# Shaping a nanobody against a DUF488 family protein

Our target was a DUF488 family protein from Acidaminococcus, and the sequence used may represent just one domain of it. The binding site combined a stretch of loop with neighbouring helices and a little of a strand.

Target sequence: MEIWLRRVYDRTEKGPEERVLVDRLWPRGVKKEAIPTWAKQIAPSRELHDWYKDHDEDFQGFRERYEKELSLNPAVPPFLEFLEEALKKGPVVFLYAKKSREENNALVLRDYVLRALRKEN

Starting nanobody: DVQLVESGGGLVQPGGSLRLSCAASGFTISSYAMGWFRQAPGKEREFIGAIEWGPGGTWYAYSEKGRFTISRDNSKNTLYLQMNSLRPEDTAVYYCAASWFQSTRPAAYGYWGQGTLVTVSS

Co-folded model of the target and the binder:
């Protein structure tokens, strides 16, 4: 199973990957047609997003809070089903806007969903 | 029980207009992403457009811009598709669907109606 992470603003050649926006806010300057799936309900809550803006140095604290939100989120089971179907056809890419490629919500989400999908196996 | 029921299909002449309805029961449509799809004979289901949760906006397939409008009436728990300037190529069974998240992909939608037939012919 391959889930890639990519900044939504990176210039990339179009490929076979299924593109999924995993941010709560739609990225400025990006047309709606460019991204086939927007998993807004999976993204960090407004409260957590705002908290992290003020605690940018505490990625571990962000991770713990976001994983807690995901564990209680009723949208996660249907999202996992969607990912299973998409992964049968090819790689999935999670799109995000945050500048840091190492400390972002998409990375936390990928780790979380990969663990959840492995438990099903 | 969750149910989506489309209505308002029928025969219409080219250039005409038609308004489809999708009545929902068993859930509140404003809490979900709602989409319209269609399936012509011998083809795969095709995304028409979607409406976001709550007061969110609408989104349409590029080919349908300017002709189709999605709206909803939360007091009636009903989704609408207004179709104008209809062409023979619009002949299809039209479906509404619900999902926890917005997508052009049928696989993202967990609840579907049975469909309503629209025929555009002179």
């Amino acid at each position: 199973m391959e889930i890639w992470l990519r900044r939504v603003y990176d210039r990339t050649e179009k490929g076979p990957e299924e593109r999924v926006l995993v941010d709560r806010l739609w990225p400025r300057g990006v047309k709606k047609e460019a991204i086939p799936t927007w998993a807004k309900q999976i993204a960090p809550s407004r409260e957590l997003h705002d908290w992290y803006k003020d605690h940018d140095e505490d990625f571990q604290g962000f991770r713990e809070r976001y994983e807690k939100e995901l564990s209680l989120n009723p949208a996660v089971p249907p999202f996992l089903e969607f990912l299973e179907e998409a992964l049968k056809k090819g790689p999935v890419v999670f799109l995000y806007a945050k500048k840091s490629r190492e400390e972002n919500n998409a990375l936390v989400l990928r780790d979380y969903v990969l663990r959840a999908l492995r438990k099903e196996n | 029980d969750v149910q989506l029921v489309e209505s308002g299909g029928g025969l219409v002449q080219p250039g005409g207009s038609l308004r489809l309805s999708c009545a929902a029961s068993g859930f509140t449509i404003s809490s979900y992403a709602m989409g319209w799809f269609r399936q012509a004979p011998g083809k795969e289901r095709e995304f028409i457009g979607a409406i976001e949760w709550g007061p969110g906006g609408t989104w349409y397939a590029y080919s349908e811009k300017g002709r189709f409008t999605i709206s909803r009436d939360n007091s009636k728990n009903t989704l609408y598709l207004q179709m104008n300037s209809l062409r023979p190529e619009d002949t299809a069974v039209y479906y509404c669907a619900a999902s926890w998240f917005q997508s052009t992909r049928p696989a993202a939608y967990g609840y579907w109606g049975q469909g309503t037939l629209v025929t555009v012919s002179s």

Both chains are numbered sequentially, so the nanobody's positions follow no antibody scheme. Every structure and outcome here was predicted by a model, and none was measured in an experiment.

Let's get our bearings. In the starting design, the binder's CDR3 ran along the target loop from P36 to A39, forming backbone hydrogen bonds, and reached across to the largely nonpolar surface of P74, A75, P78, F79 and F82. Its CDR2 lay near target K32, K40 and Q41. Each step made one edit to the best design so far.

## CDR2 beside K40 and Q41

Step 1 was W53I, and predicted binding improved. The binder's tryptophan had rested against target K40 and Q41, whereas isoleucine touched only Q41. A lost contact hardly explains a gain, though a compact side chain may have been easier to accommodate beside these flexible, polar residues. The edit was carried forward.

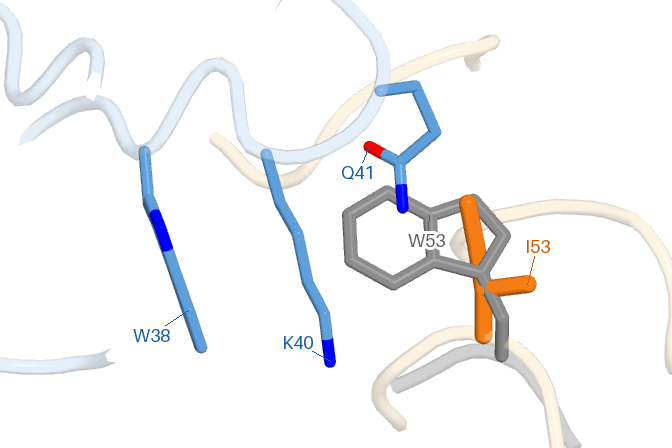
W53I beside target W38, K40 and Q41, with the old side chain in gray, the new one in orange and the target's residues in blue. Throughout, dashed lines are the polar contacts of just the one model drawn; some don't hold up in repeat predictions, and the text doesn't count them.

## CDR3 around E18 and F82

In step 2, R105W, predicted affinity fell sharply. The binder's arginine had formed a salt bridge with target E18 while lying against P36 and F82. Tryptophan hydrogen-bonded to E18, kept F82 and reached A86 and K89, and binder A107 picked up target E85. But the salt bridge and the P36 contact were gone, which suggests that extra surface was a poor substitute for a well-placed positive charge. Arginine stayed.

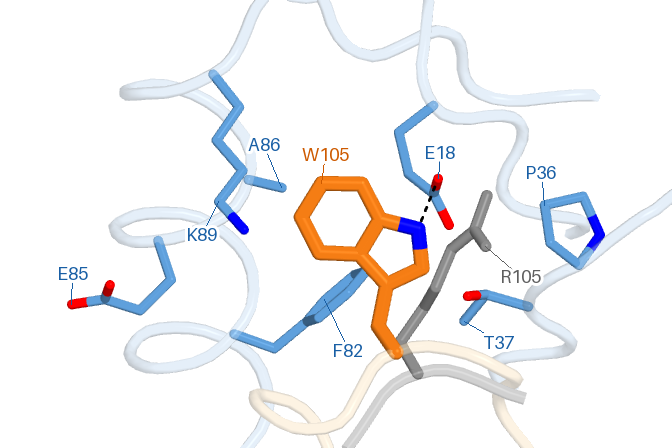
R105W with target E18, P36, T37, F82, E85, A86 and K89.

Step 3, A108M, underperformed the best design so far in silico. The binder's alanine had sat against target F82, and methionine extended to T37 as well. Nearby, binder F101 traded target T37 and F82 for Q41, A75 and P78, and binder T104 stopped leaning on P36. The longer side chain may have crowded its own loop, and it was not kept.

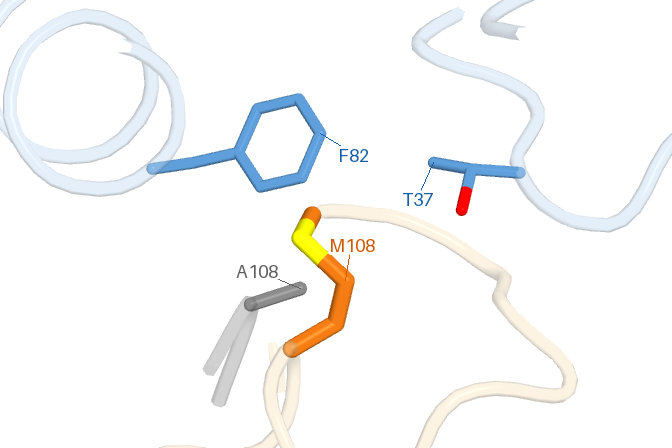
A108M with target T37 and F82.

Step 4 put glycine at the same position, A108G, and predicted binding was greatly reduced. Glycine scarcely reached target F82, and binder R105 also lost its contact with that ring. A new salt bridge from binder E52 to target K40 and a hydrogen bond from binder T104 to the P36 backbone did not compensate. Alanine remained, and we can infer that its methyl group filled a small space, perhaps also keeping the loop less flexible than glycine would.

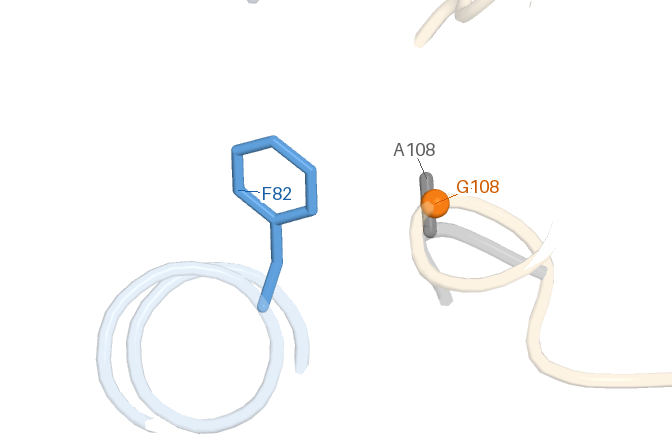
A108G with target F82.

## CDR3 on the helical surface

With W100F in step 5, predicted binding was essentially unchanged. The binder's tryptophan had covered target P74, A75 and P78, and phenylalanine still covered A75 and P78. Aromatic faces often sit well against proline rings, and in this design the extra reach to P74 apparently mattered little. With no gain, tryptophan stayed.

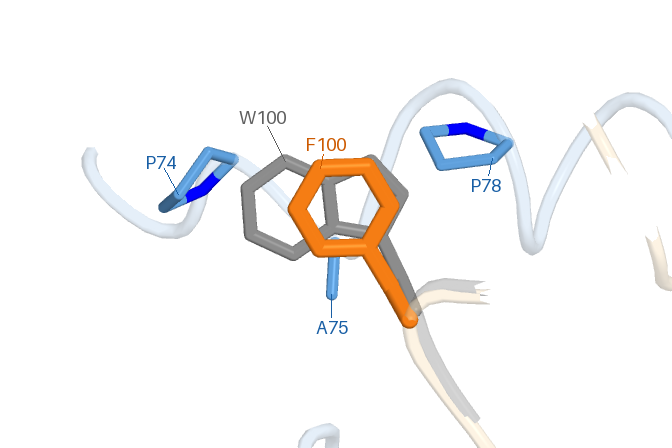
W100F with target P74, A75 and P78.

Next door, step 6 was F101I, which underperformed badly in silico. The binder's phenylalanine had nestled among target T37, A39, F79 and F82, where loop met helix. The variant could not be placed on the target with confidence, so there were no new contacts to interpret. Possibly a short, branched side chain could not fill the space the ring had occupied. The edit was dropped.

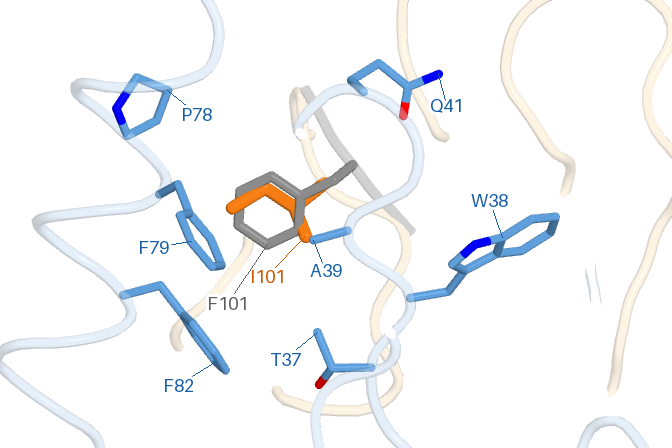
F101I with target T37, W38, A39, Q41, P78, F79 and F82.

## CDR3 against T37

Predicted affinity fell steeply with S103G in step 7. The binder's serine had tucked against target T37 and hydrogen-bonded to it. With glycine, the model gave no reliable arrangement of the complex. Losing the hydroxyl and loosening the backbone were both plausible causes, and serine was retained.

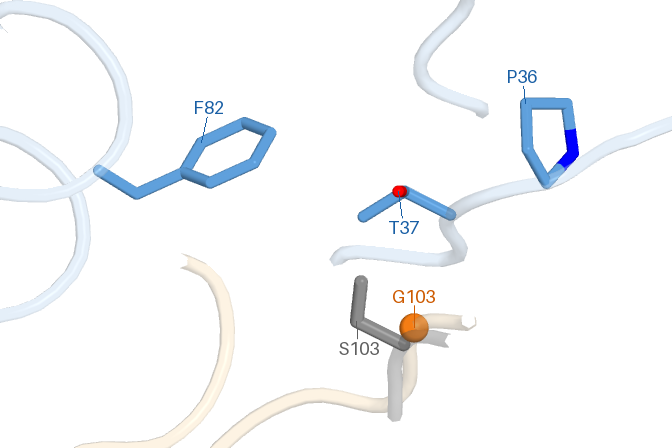
S103G with target P36, T37 and F82.

Step 8 was S103T, and here too predicted binding was much reduced. Notice that threonine kept both the hydrogen bond and the close contact with target T37, so the contacts did not explain the result. Perhaps the position needed a hydroxyl but had no comfortable room for an added methyl group. Serine stayed again.

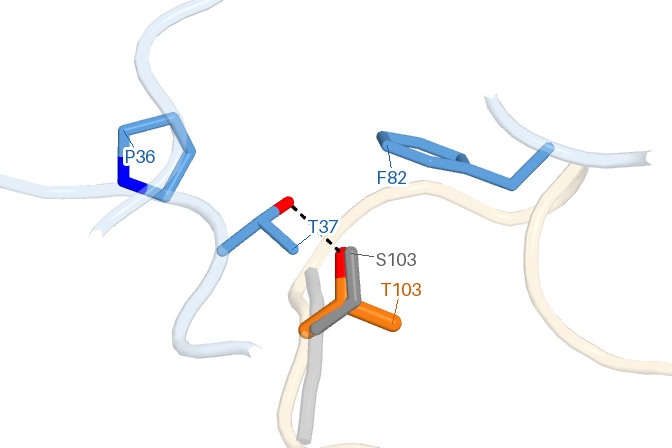
S103T with target P36, T37 and F82.

## The helix from F82 to K89

Step 9, A107I, outperformed the best design so far in silico. The binder's alanine had only grazed target F82 and E85, but isoleucine lay along F82, E85, A86 and K89. A larger aliphatic group probably suited this surface, since even glutamate and lysine offer nonpolar stems.

The rest of the interface adjusted too. Binder W100 gained a backbone hydrogen bond to target Q41, binder F101 exchanged T37 and F82 for Q41 and A75, and binder I53 let go of Q41. The benefit may therefore have been partly indirect. A107I was carried forward alongside W53I.

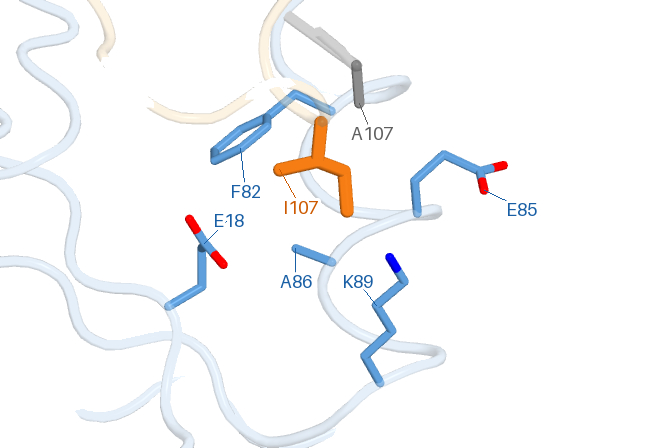
A107I with target E18, F82, E85, A86 and K89.

## The backbone pairing at W38

In step 10 the edit was Q102M, and predicted affinity rose. Both residues made the same backbone-to-backbone hydrogen bond with target W38, while over in CDR2, binder E52 switched its salt bridge from target K32 to K40. Methionine is about as long as glutamine and less polar, which may have suited these surroundings, but its own contacts gave no reason for the gain. Q102M joined the best design so far.

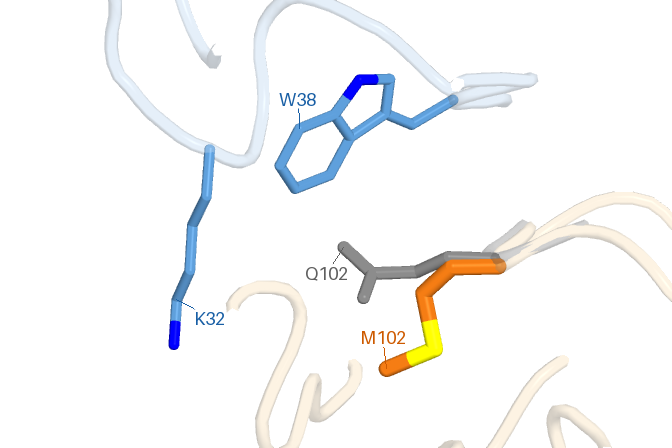
Q102M with target K32 and W38.

## Along the surface from P74 to K89

Step 11 was I107Y, and predicted binding was reduced. In the best design so far, the binder's isoleucine now touched target E18, F82 and A86. Tyrosine hydrogen-bonded to E18 and spread over F82, E85, A86 and K89.

Elsewhere, binder F101 moved from target Q41 back to T37 and F82, and binder I53 regained Q41. Binder E52 lost its salt bridge to K40, and W100 its backbone hydrogen bond to Q41. One reading is that alanine was too small here and tyrosine bulky enough to disturb the seating of the loop. Isoleucine was kept.

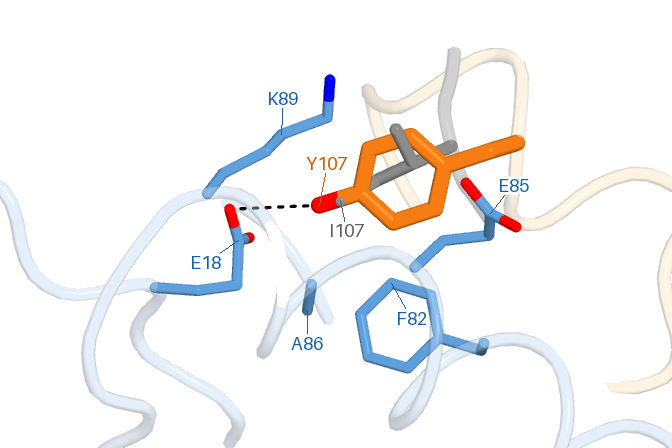
I107Y with target E18, F82, E85, A86 and K89.

W100L, in step 12, underperformed in silico. Where the binder's tryptophan had spanned target P74, A75 and P78, leucine met only A75, and the backbone hydrogen bond to Q41 disappeared. Binder F101 gave up A39, Q41 and A75 for T37 and F82, while binder I53 returned to Q41. Since phenylalanine had been tolerated earlier, losing the ring over P78 may have been part of the cost. Tryptophan remained.

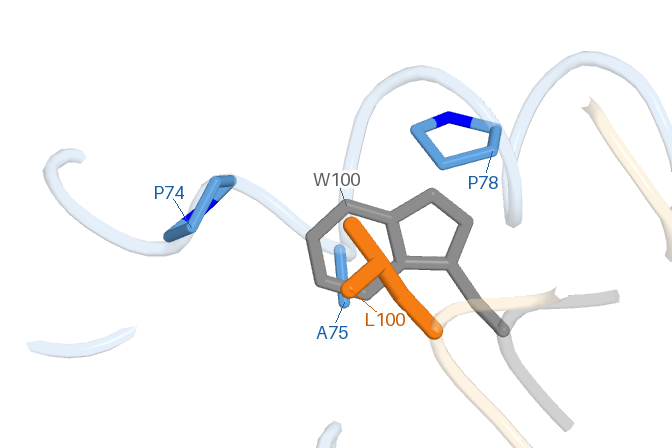
W100L with target P74, A75 and P78.

## The loop from P36 to W38

Step 13 brought S103L and a large fall in predicted affinity. By this point the binder's serine hydrogen-bonded to the backbone of target P36 as well as to T37. A leucine side chain could make neither bond, and the variant's position on the target was uncertain. Taken with glycine and threonine, this pointed to a tight polar niche that suited serine, which stayed.

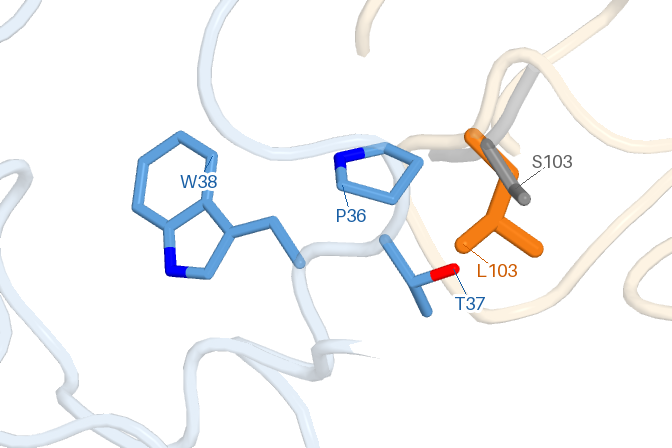
S103L with target P36, T37 and W38.

For M102V in step 14, predicted binding was reduced. Valine preserved the backbone pairing with target W38 and also pressed against that residue, and binder T58 gained a backbone hydrogen bond to target K32. However, binder W100 lost its bond to Q41, and F101 its contact with P78. Unlike glutamine and methionine, valine branches right beside the backbone, which may have nudged its neighbours. Methionine was retained.

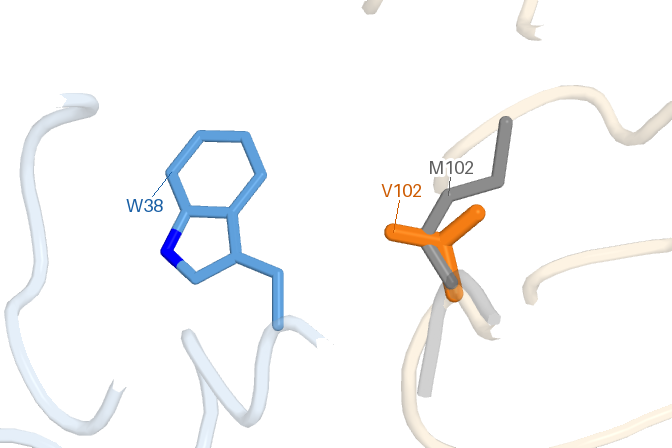
M102V with target W38.

## Where the loop meets the helix

Step 15 applied F101I to the updated design, and predicted affinity fell heavily. The binder's phenylalanine had been in contact with target A39, Q41, A75, P78 and F79. Isoleucine sat against T37, A39, F79 and F82, and binder W100 lost its backbone bond to Q41. Binder I53 regained Q41, and T104 added a hydrogen bond to the P36 backbone.

Isoleucine's partners were the very ones phenylalanine had in the starting design, yet this edit fared poorly in both designs it was tried in. That suggests the size and flat shape of the ring mattered more than which residues it touched. Phenylalanine stayed.

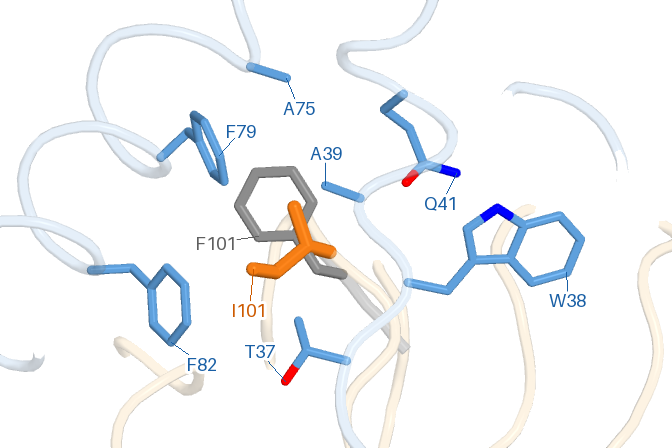
F101I with target T37, W38, A39, Q41, A75, F79 and F82.

Step 16, F101V, underperformed by a wide margin in silico. Valine reached only target T37 and A39, giving up Q41 and the helical residues A75, P78 and F79. Binder I53 and I107 picked up target Q41 and K89 respectively, but the salt bridge from E52 to K40 and the bond from W100 to Q41 were lost. Valine seemed too short to span loop and helix, and it was not kept.

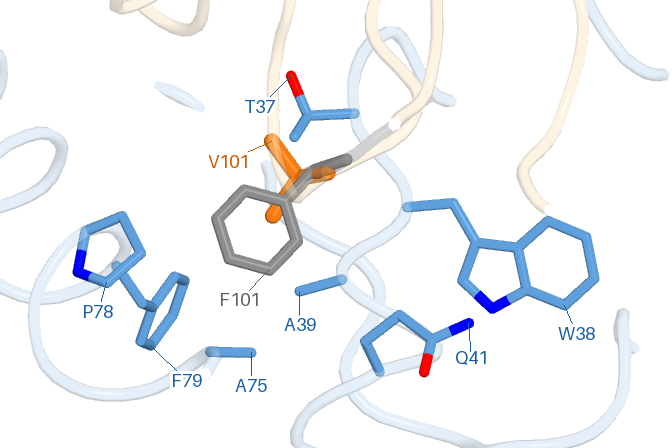
F101V with target T37, W38, A39, Q41, A75, P78 and F79.

In step 17, W100Y, predicted affinity fell. Tyrosine kept target A75 and P78 but lacked tryptophan's contact with P74 and its backbone hydrogen bond to Q41. Binder F101 slid from Q41, A75 and P78 to T37 and F82, and binder T104 gained a hydrogen bond to the P36 backbone.

Phenylalanine at position 100 had touched the same residues at no evident cost, but in an earlier design that had no Q41 bond to lose. The difference could thus have come from tyrosine's hydroxyl or from the changed surroundings. Tryptophan stayed.

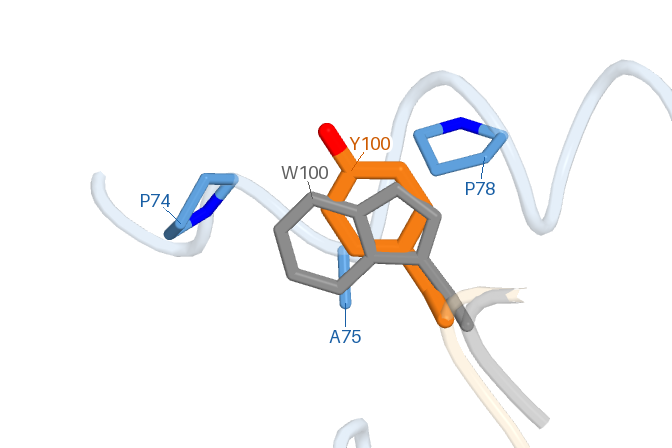
W100Y with target P74, A75 and P78.

## The interface as a whole

The best design overall was the one from step 10, carrying W53I, Q102M and A107I. It far outperformed the starting design in silico, and its interface was modelled with confidence.

Its sequence: DVQLVESGGGLVQPGGSLRLSCAASGFTISSYAMGWFRQAPGKEREFIGAIEIGPGGTWYAYSEKGRFTISRDNSKNTLYLQMNSLRPEDTAVYYCAASWFMSTRPIAYGYWGQGTLVTVSS

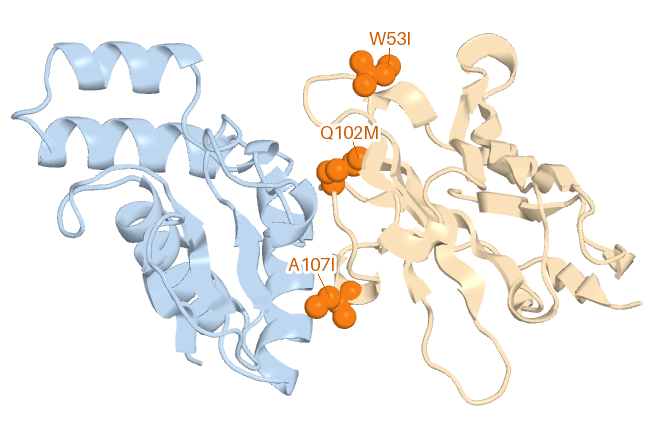
The whole final complex, with the target in pale blue, the binder in pale orange and the side chains changed by W53I, Q102M and A107I as orange spheres.

So what did this target want from a binder? The predictions favored a CDR3 that paired its backbone with target W38 and P36, through binder positions 102 and 104, while presenting nonpolar side chains to the adjoining helix. Most strongly, they favored phenylalanine at 101 to span loop and helix, serine at 103 to hydrogen-bond in close quarters, arginine at 105 opposite target E18, and alanine at 108 against target F82.

Around that core, they favored a medium-sized aliphatic side chain, isoleucine, at 107 and an unbranched methionine at 102. Position 100 did well with tryptophan over target P78, with phenylalanine comparable in the one design where it was tried. In CDR2, isoleucine was preferred to tryptophan at 53, although the final contacts came from its neighbours: binder E52 paired with target K40, P55 met W38 and K40, and W59 rested on W26.

The predictions argued against replacing the rings at 100 or 101 with branched aliphatic groups, shrinking or enlarging the small residues at 103 and 108, and trading the charge at 105 for aromatic bulk. They also disfavored tyrosine at 100 or 107 and valine at 102. Several of those edits touched more of the target and still reduced predicted binding, so a side chain was best judged by how the whole loop sat around it.